A lysine on a loop of the target sits where the heavy chain (HC) and light chain (LC) of an antibody Fv meet, with helices forming the rest of the site. The target is a DUF1844 domain-containing protein from an Omnitrophica bacterium, possibly a single domain of it. All structures and outcomes here are computed predictions, judged at the interface, and none is measured.

Target: MNFALFISSLGMQALMHLGEVVNPLTNKKETDLKQAKQTIDILEILEKKTKGNLDKKEEQILRDILYETRMKYIEKAGQQK

Starting design: VH: QVQLVQSGAEVKKPGASVKVSCKASGYSFAFSEMHWVRQAPGQGLEWIGKIFPLFGYTHFNQKFEDRATLTVDRSTSTVYMELSSLRSEDTAVYYCAKSRSSYMRYWGQGTTVTVSS VL: DIQMTQSPSSLSASVGDRVTITCRTSGNVNNYLAWYQQKPGKAPKLLIYNANNLADAVPSRFSGSGSGTDYTLTISSLQPEDFATYYCQHSYSIPETFGGGTKVEIK

This is the structural model for those sequences.
Amino acid sequence: MNFALFISSLGMQALMHLGEVVNPLTNKKETDLKQAKQTIDILEILEKKTKGNLDKKEEQILRDILYETRMKYIEKAGQQK
Amino acid sequence: QVQLVQSGAEVKKPGASVKVSCKASGYSFAFSEMHWVRQAPGQGLEWIGKIFPLFGYTHFNQKFEDRATLTVDRSTSTVYMELSSLRSEDTAVYYCAKSRSSYMRYWGQGTTVTVSS
Amino acid sequence: DIQMTQSPSSLSASVGDRVTITCRTSGNVNNYLAWYQQKPGKAPKLLIYNANNLADAVPSRFSGSGSGTDYTLTISSLQPEDFATYYCQHSYSIPETFGGGTKVEIK
Repeated sequence: MNFALFISSLGMQALMHLGEVVNPLTNKKETDLKQAKQTIDILEILEKKTKGNLDKKEEQILRDILYETRMKYIEKAGQQK
Repeated sequence: QVQLVQSGAEVKKPGASVKVSCKASGYSFAFSEMHWVRQAPGQGLEWIGKIFPLFGYTHFNQKFEDRATLTVDRSTSTVYMELSSLRSEDTAVYYCAKSRSSYMRYWGQGTTVTVSS
Repeated sequence: DIQMTQSPSSLSASVGDRVTITCRTSGNVNNYLAWYQQKPGKAPKLLIYNANNLADAVPSRFSGSGSGTDYTLTISSLQPEDFATYYCQHSYSIPETFGGGTKVEIK
């Protein structure tokens, strides 16, 4: 386990809660916006706490994960209105 | 914007393998699932499988699981679909498609694979 | 596997007609259902996602409805460019599957 794998796993967890990838235990999609938000909040905390301490690969992975999960969260939250 | 460009037509003999490429641009390649769908002449759409490029995780229609392989080259933003042990009924147009919100929003131009003796 | 049964398999209609195509699923797909249009020699085009959301740049004469196991695509006033084959597809679970298609032809 390294930092890139750790944040990538959190990114996958967020996408799972956003219904973007299947739950690997059931092979079915699910949506849990509360859990998605909590996972994104964790990624945001990691972004703050690691600022200035990431290599280029780690920084790009974290930036891409946050962008993709935030955009999907906004989209999914709009659909539930 | 989003573009999916597939490799050219292939003519193969029964028993051979074919490898079709799909080069992607215009989006974050690692975080979007890429699907493969085929269509035999005069027939409907058939889902082959998908890959999540970040980890290379794959899911397949059970019909193809023993013969289909999906791989990625993240440095070139390219997905490859290989189908082995080809038969005449594998003659089809093969499409790659990028999902958005679980739906195939962007499609490649299609690659015709003809399997004939 | 979730089976997708489209009805009818084909239909003939005139410009201006209201067209209704149905998709029945063998299990609940929880609105993870899409509709695609395909013209000969072309890749499919997404029309409707999440059962009832119109995709970008798709004319408002197209609409989707339904839930659970029963879904419908409606074309309120058929236009000349709408003669094509239409497919439903679920993305709820593995494997993802397509319906058999509905060919809409000129009467």

Numbering runs sequentially along each chain. Antibody residues carry HC or LC, and residues without a prefix belong to the target.

The lysine is K29. At the start, HC S102 and the backbones of LC S91 and LC Y92 hydrogen-bond to it, while LC Y32 packs against it. On the helices, HC F31 lies across D64, I65 and E68, and three CDR-H2 aromatics gather around M12. Each trial is compared with the baseline, the best design so far.

## Trial 1

HC F31K/LC N50L is predicted to be harmful. The lysine in CDR-H1 forms a salt bridge with D64 and still touches E68, but loses I65, the hydrophobic residue between them. In CDR-L2, leucine cannot make the hydrogen bond that LC N50 made to Q79. Adding a charge pair apparently does not repay these losses.

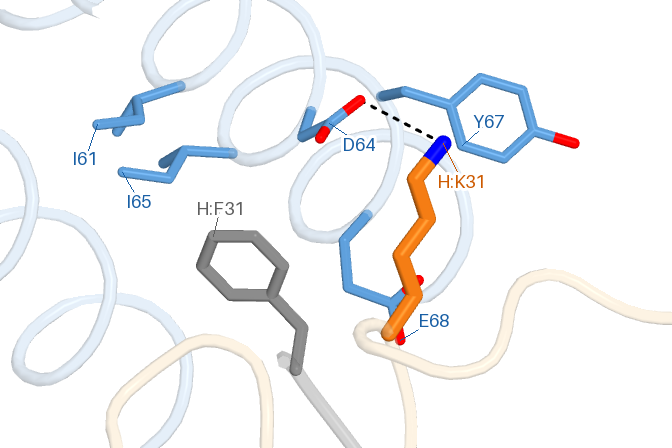
HC F31K near target D64, I65 and E68, with the old side chain gray, the new one orange and target residues blue. Throughout, dashed lines are the polar contacts of just the one model drawn; the description keeps to bonds found in a majority of the models.

## Trial 2

With LC S91M/E96R, the modelled interface deteriorates sharply. No reliable pose emerges, so we can reason only from the old contacts. Both CDR-L3 positions border K29: the serine bonded to it through its backbone, and the glutamate lay just within reach. A bulkier side chain and a positive charge may make this space inhospitable to a lysine.

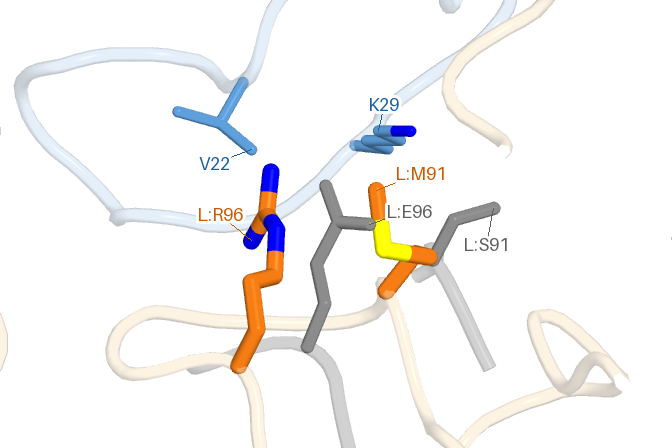
LC S91M/E96R beside target V22 and K29.

## Trial 3

HC F52L/Y57D with LC N50I/I94V outperforms the baseline in silico. HC L52 keeps M12 but gives up L15 and V21, and HC D57 only grazes M12. Their neighbours gain packing: HC E33 on V21, HC L54 on M12 and HC F55 on S9. LC I50 rests against Q79, while LC V94 loses V22 but retains its backbone bond to N27.

Smaller side chains may let CDR-H2 settle differently, though no single mutation can be credited. All four enter the baseline.

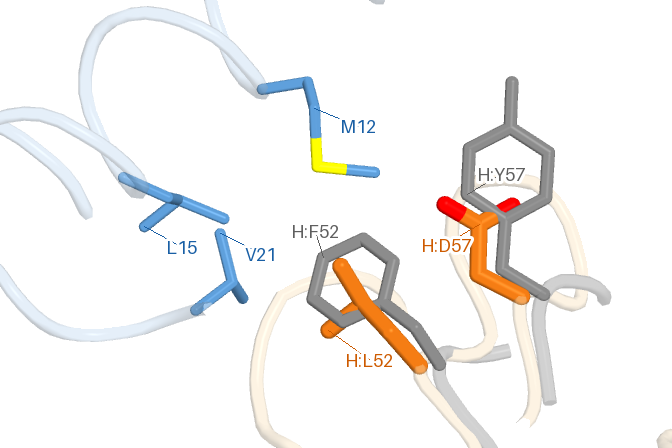
HC F52L/Y57D near target M12, L15 and V21.

## Trial 4

LC Y92W/S93R is expected to give a much weaker binder. Tryptophan preserves the tyrosine's packing on K28 and its backbone bond to K29. Arginine, like the serine it replaces, packs on K28, but now puts two positive charges together. Repulsion is a plausible cause, and LC V94 also loses its packing on N27.

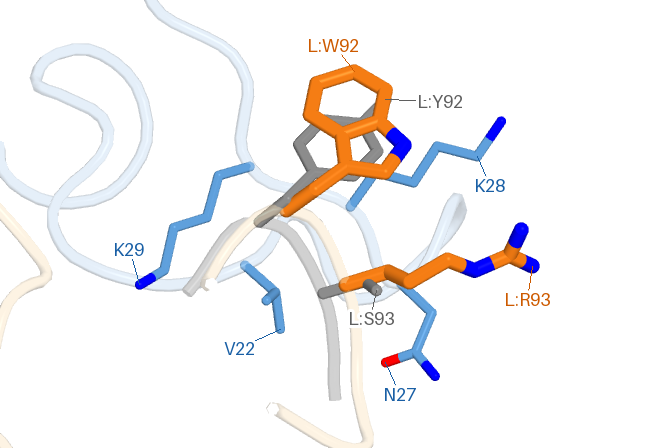
LC Y92W/S93R beside target N27, K28 and K29.

## Trial 5

HC E33G/LC S91T underperforms badly in silico, and the complex cannot be modelled with confidence. Glycine removes the side chain that packed on V21 and makes CDR-H1 more flexible. Threonine adds a branch at a position whose backbone bonded to K29. Either change could unsettle the contact with the target loop.

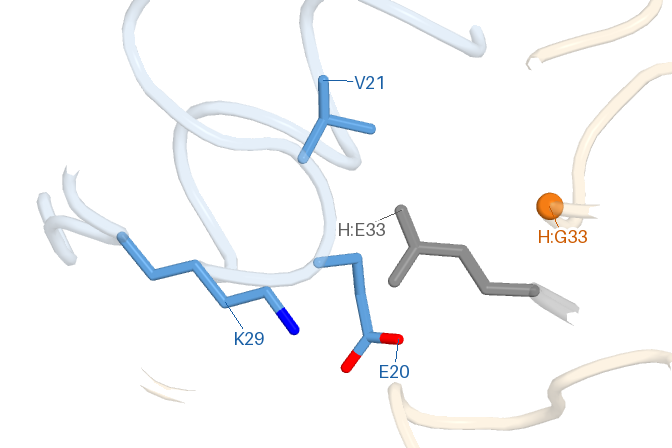
HC E33G near target E20, V21 and K29.

## Trial 6

The combination HC S32H/E33F/L54F with LC Y32W is predicted to be very harmful. HC H32 gains hydrogen bonds to E68 and K72, and HC F54 moves from M12 to S8 and I61. LC W32 trades a hydrogen bond to T31 for packing on G19 and K76, while keeping K29.

Against this, HC F33 only brushes V21, where the glutamate packed, and HC S102 stops packing on K29. These losses may matter, but the contacts do not account for so large a drop.

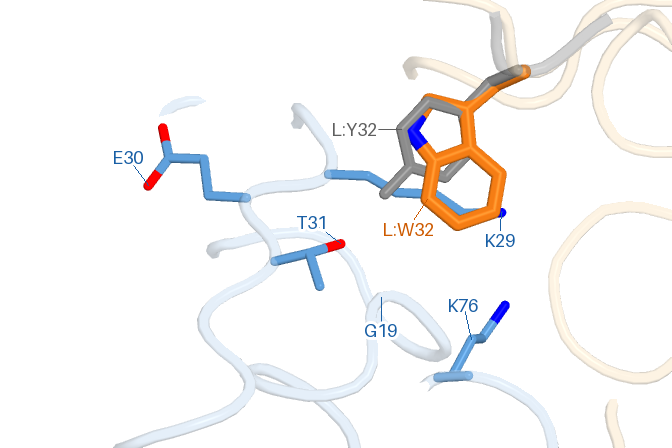
LC Y32W among target G19, K29, T31 and K76.

## Trial 7

HC S28W/R100I makes the modelled interface much worse. The serine touched only E68, whereas tryptophan spreads over D64, I65 and E68 and hydrogen-bonds to D64. In CDR-H3, however, the arginine's salt bridge with E75 disappears, and isoleucine finds no lasting contact. Losing that charge pair is the likelier cost, although the two mutations are not tested separately.

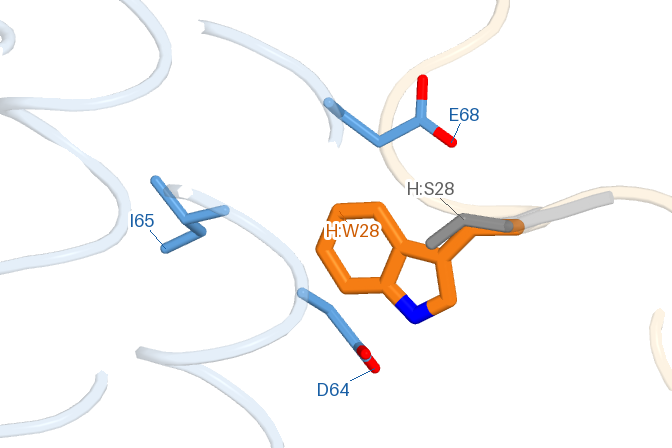
HC S28W against target D64, I65 and E68.

## Trial 8

A far weaker binder is expected from HC S32R/L54G/F55L with LC Y92W. No dependable pose is found. In the baseline, HC L54 and HC F55 together cover S8, S9 and M12, and shrinking both plausibly strips that helix of its cover. Arginine at HC 32 also brings a positive charge near K72, while LC 92 grows at its contact with K28.

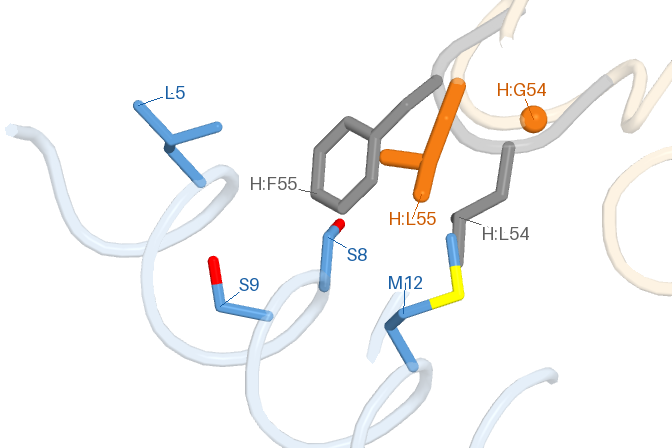
HC L54G/F55L laid onto the baseline pose, near target S8, S9 and M12.

## Trial 9

HC F31E/L52M with LC Y92S underperforms by a wide margin in silico. HC E31 loses the whole patch that phenylalanine covered, as might be expected of an acid facing D64 and E68. HC M52 leaves M12 and merely skims V21. LC S92 keeps the backbone bond to K29, which needs no particular side chain, but no longer packs on K28. The antibody shifts, bringing HC F29 onto S8, G11 and M12.

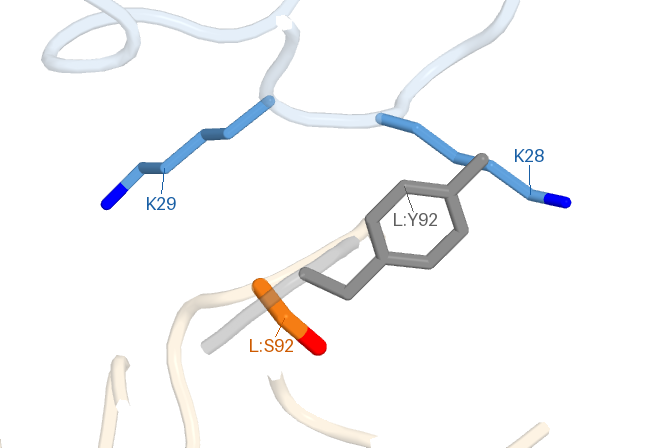
LC Y92S beside target K28 and K29.

## Trial 10

LC Y32W/I50N is predicted to be helpful. In CDR-L1, tryptophan gives up the tyrosine's hydrogen bond to T31 but packs across G19, K29 and E30. LC 50 returns to asparagine and has little contact with Q79. The broader ring probably drives the gain, since it can shelter the lysine's aliphatic stem along with the adjoining loop.

Both mutations are carried forward. LC Y32W also appeared in trial 6, so a poor combination need not condemn each of its parts.

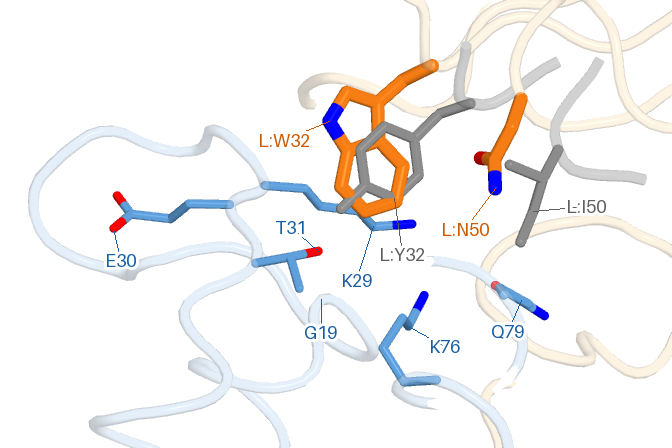
LC Y32W/I50N near target G19, K29, E30 and Q79.

## Trial 11

The modelled interface deteriorates greatly with HC F31L/E33Y. Leucine holds I65 and E68 but falls short of D64, and tyrosine packs on V21 as the glutamate did. HC S102 gains a backbone bond to E20 but stops packing on K29, and a baseline salt bridge between LC E96 and K29 breaks. The larger residue at HC 33 may be disturbing the arrangement around the lysine.

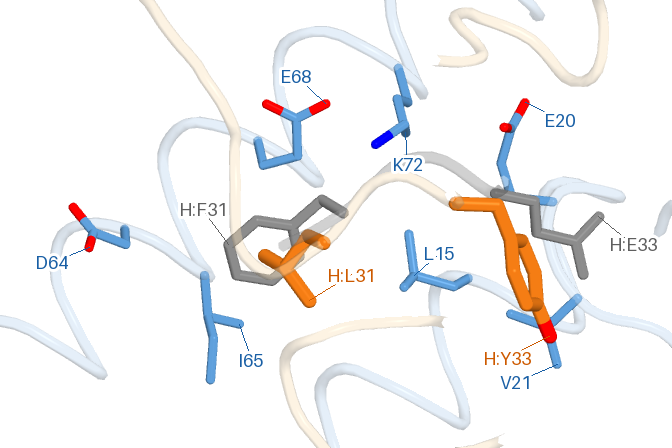
HC F31L/E33Y near target V21, D64, I65 and E68.

## Trial 12

HC F31A/H59F/S101T with LC Y92E is predicted to do substantial harm. Alanine abandons D64, I65 and E68, and LC E92 keeps the backbone bond to K29 but loses K28. The pose shifts, with HC F59 packing on V22 and P24, HC T101 on E20, and HC R100 pairing with E68. As in trial 9, removing the rings at HC 31 and LC 92 accompanies a displaced antibody, suggesting that they help position it.

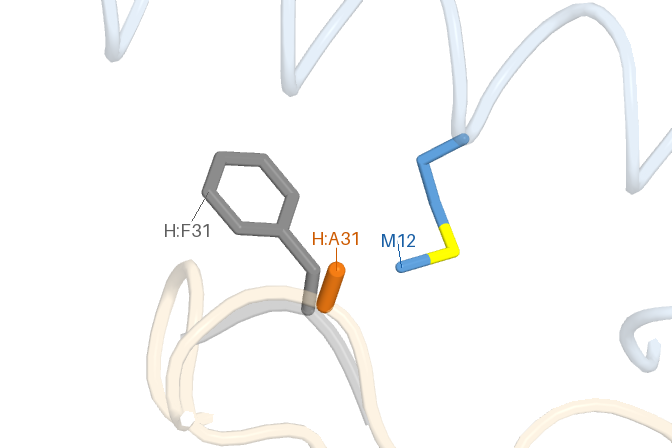
HC F31A near target M12, with the old binder laid onto the new pose.

## Trial 13

HC F31L/E33F/D57E is expected to bind much more weakly. Leucine again misses D64, phenylalanine takes over the packing on V21, and HC E57 stays at the margin of M12. HC R105 gains a salt bridge with E75, but LC V94 loses both its packing and its backbone bond to N27. As in trial 11, a smaller HC 31 and an aromatic HC 33 come with losses along the target loop.

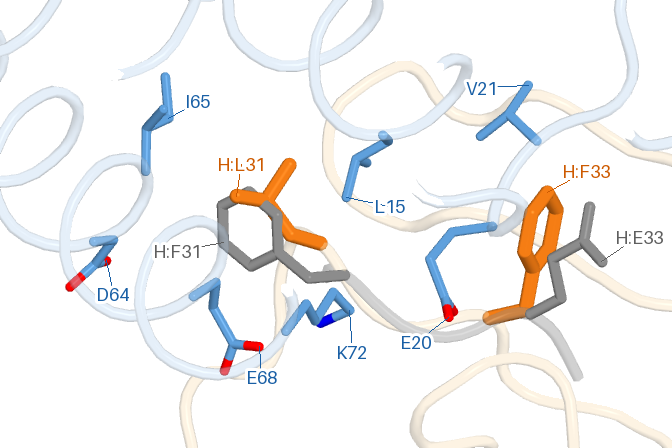
HC F31L/E33F near target V21, D64, I65 and E68.

## Trial 14

In silico, HC D57E/S101A/S102D with LC S91D underperforms severely. HC 57 and HC 101 make only slight contact before and after. HC D102 forms a salt bridge with K76, but gives up the serine's hydrogen bonds to G19 and K29 and sits close to acidic E20. LC D91 pairs with K29 while LC E96 loses that pairing. The added acids seem to displace useful interactions and introduce repulsion.

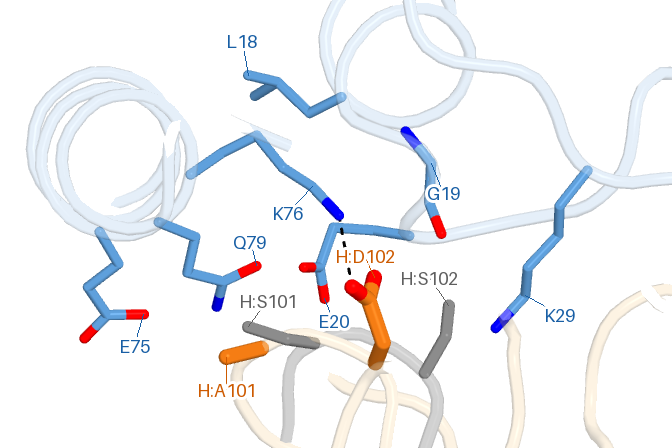
HC S101A/S102D among target G19, E20, K29 and K76.

## Trial 15

With HC L54F/F55Y and LC N53R, the modelled interface improves. HC F54 reaches I61, where leucine only grazed S8 and M12. HC Y55 keeps the ring packing on S8 and M12 and adds hydrogen bonds to their backbone, which a hydroxyl makes possible. LC R53 packs on Q79 and bonds to its backbone, whereas the shorter asparagine made no steady contact.

HC E33 loses its packing on V21, and HC S28 exchanges packing on E68 for a bond to K72. Each mutation adds contact, so the credit cannot be divided. All three join the baseline.

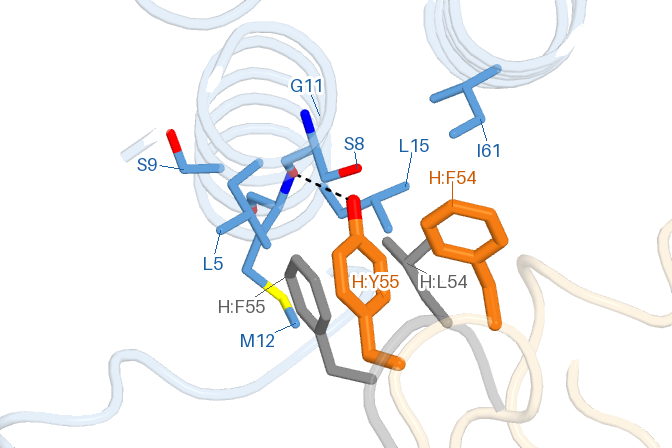
HC L54F/F55Y near target S8, M12 and I61.

## Trial 16

HC D57L/S99D with LC N31G is expected to yield a weaker binder. Leucine hardly touches M12, like the aspartate before it, and the other two positions stay clear of the target. Elsewhere, HC L52 loses M12, and hydrogen bonds to K72 and Q79 change partners. Any effect appears indirect, and the contacts offer no clear cause.

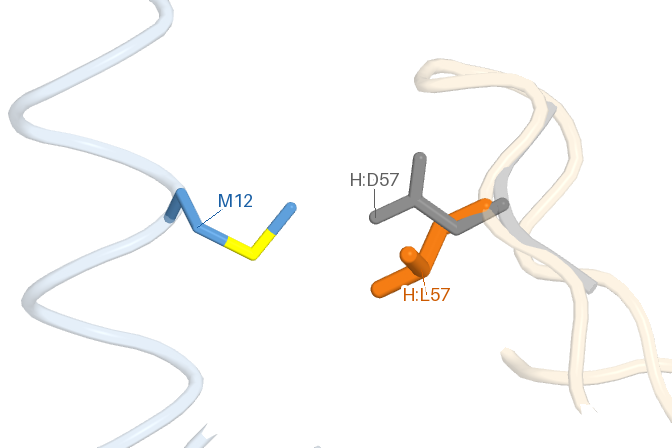
HC D57L near target M12.

## The resulting design

The best design comes from trial 15 and carries HC F52L/L54F/F55Y/Y57D and LC Y32W/N53R/I94V. Its interface is modelled with confidence, and it is predicted to be a much stronger binder than the start.

Final design: VH: QVQLVQSGAEVKKPGASVKVSCKASGYSFAFSEMHWVRQAPGQGLEWIGKILPFYGDTHFNQKFEDRATLTVDRSTSTVYMELSSLRSEDTAVYYCAKSRSSYMRYWGQGTTVTVSS VL: DIQMTQSPSSLSASVGDRVTITCRTSGNVNNWLAWYQQKPGKAPKLLIYNANRLADAVPSRFSGSGSGTDYTLTISSLQPEDFATYYCQHSYSVPETFGGGTKVEIK

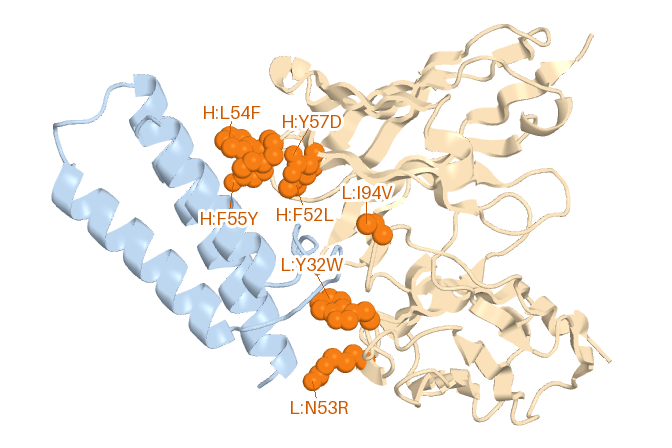
The final complex, with the target pale blue, the binder pale orange and side chains that differ from the start as orange spheres.

## What the target wants

Around K29, the predictions favor a broad ring at LC 32, serines at LC 91 and HC 102, and glutamate at LC 96. Alongside, LC Y92 packs on K28, and CDR-L3 bonds backbone to backbone with N27 and K29.

On the helices, they favor phenylalanine at HC 31 across D64, I65 and E68, and at HC 54 against I61. M12 suits a leucine at HC 52 and a tyrosine at HC 55 that can also bond to the backbone. Arginines at HC 100 and LC 53 serve E75 and Q79.

The predictions disfavor combinations that add positive charge beside K28 or K29, put an acid at HC 102 near E20, replace HC E33 with a ring or glycine, or remove the aromatics at HC 31, HC 55 and LC 92. Because the mutations come in groups, these preferences are inferences about each position.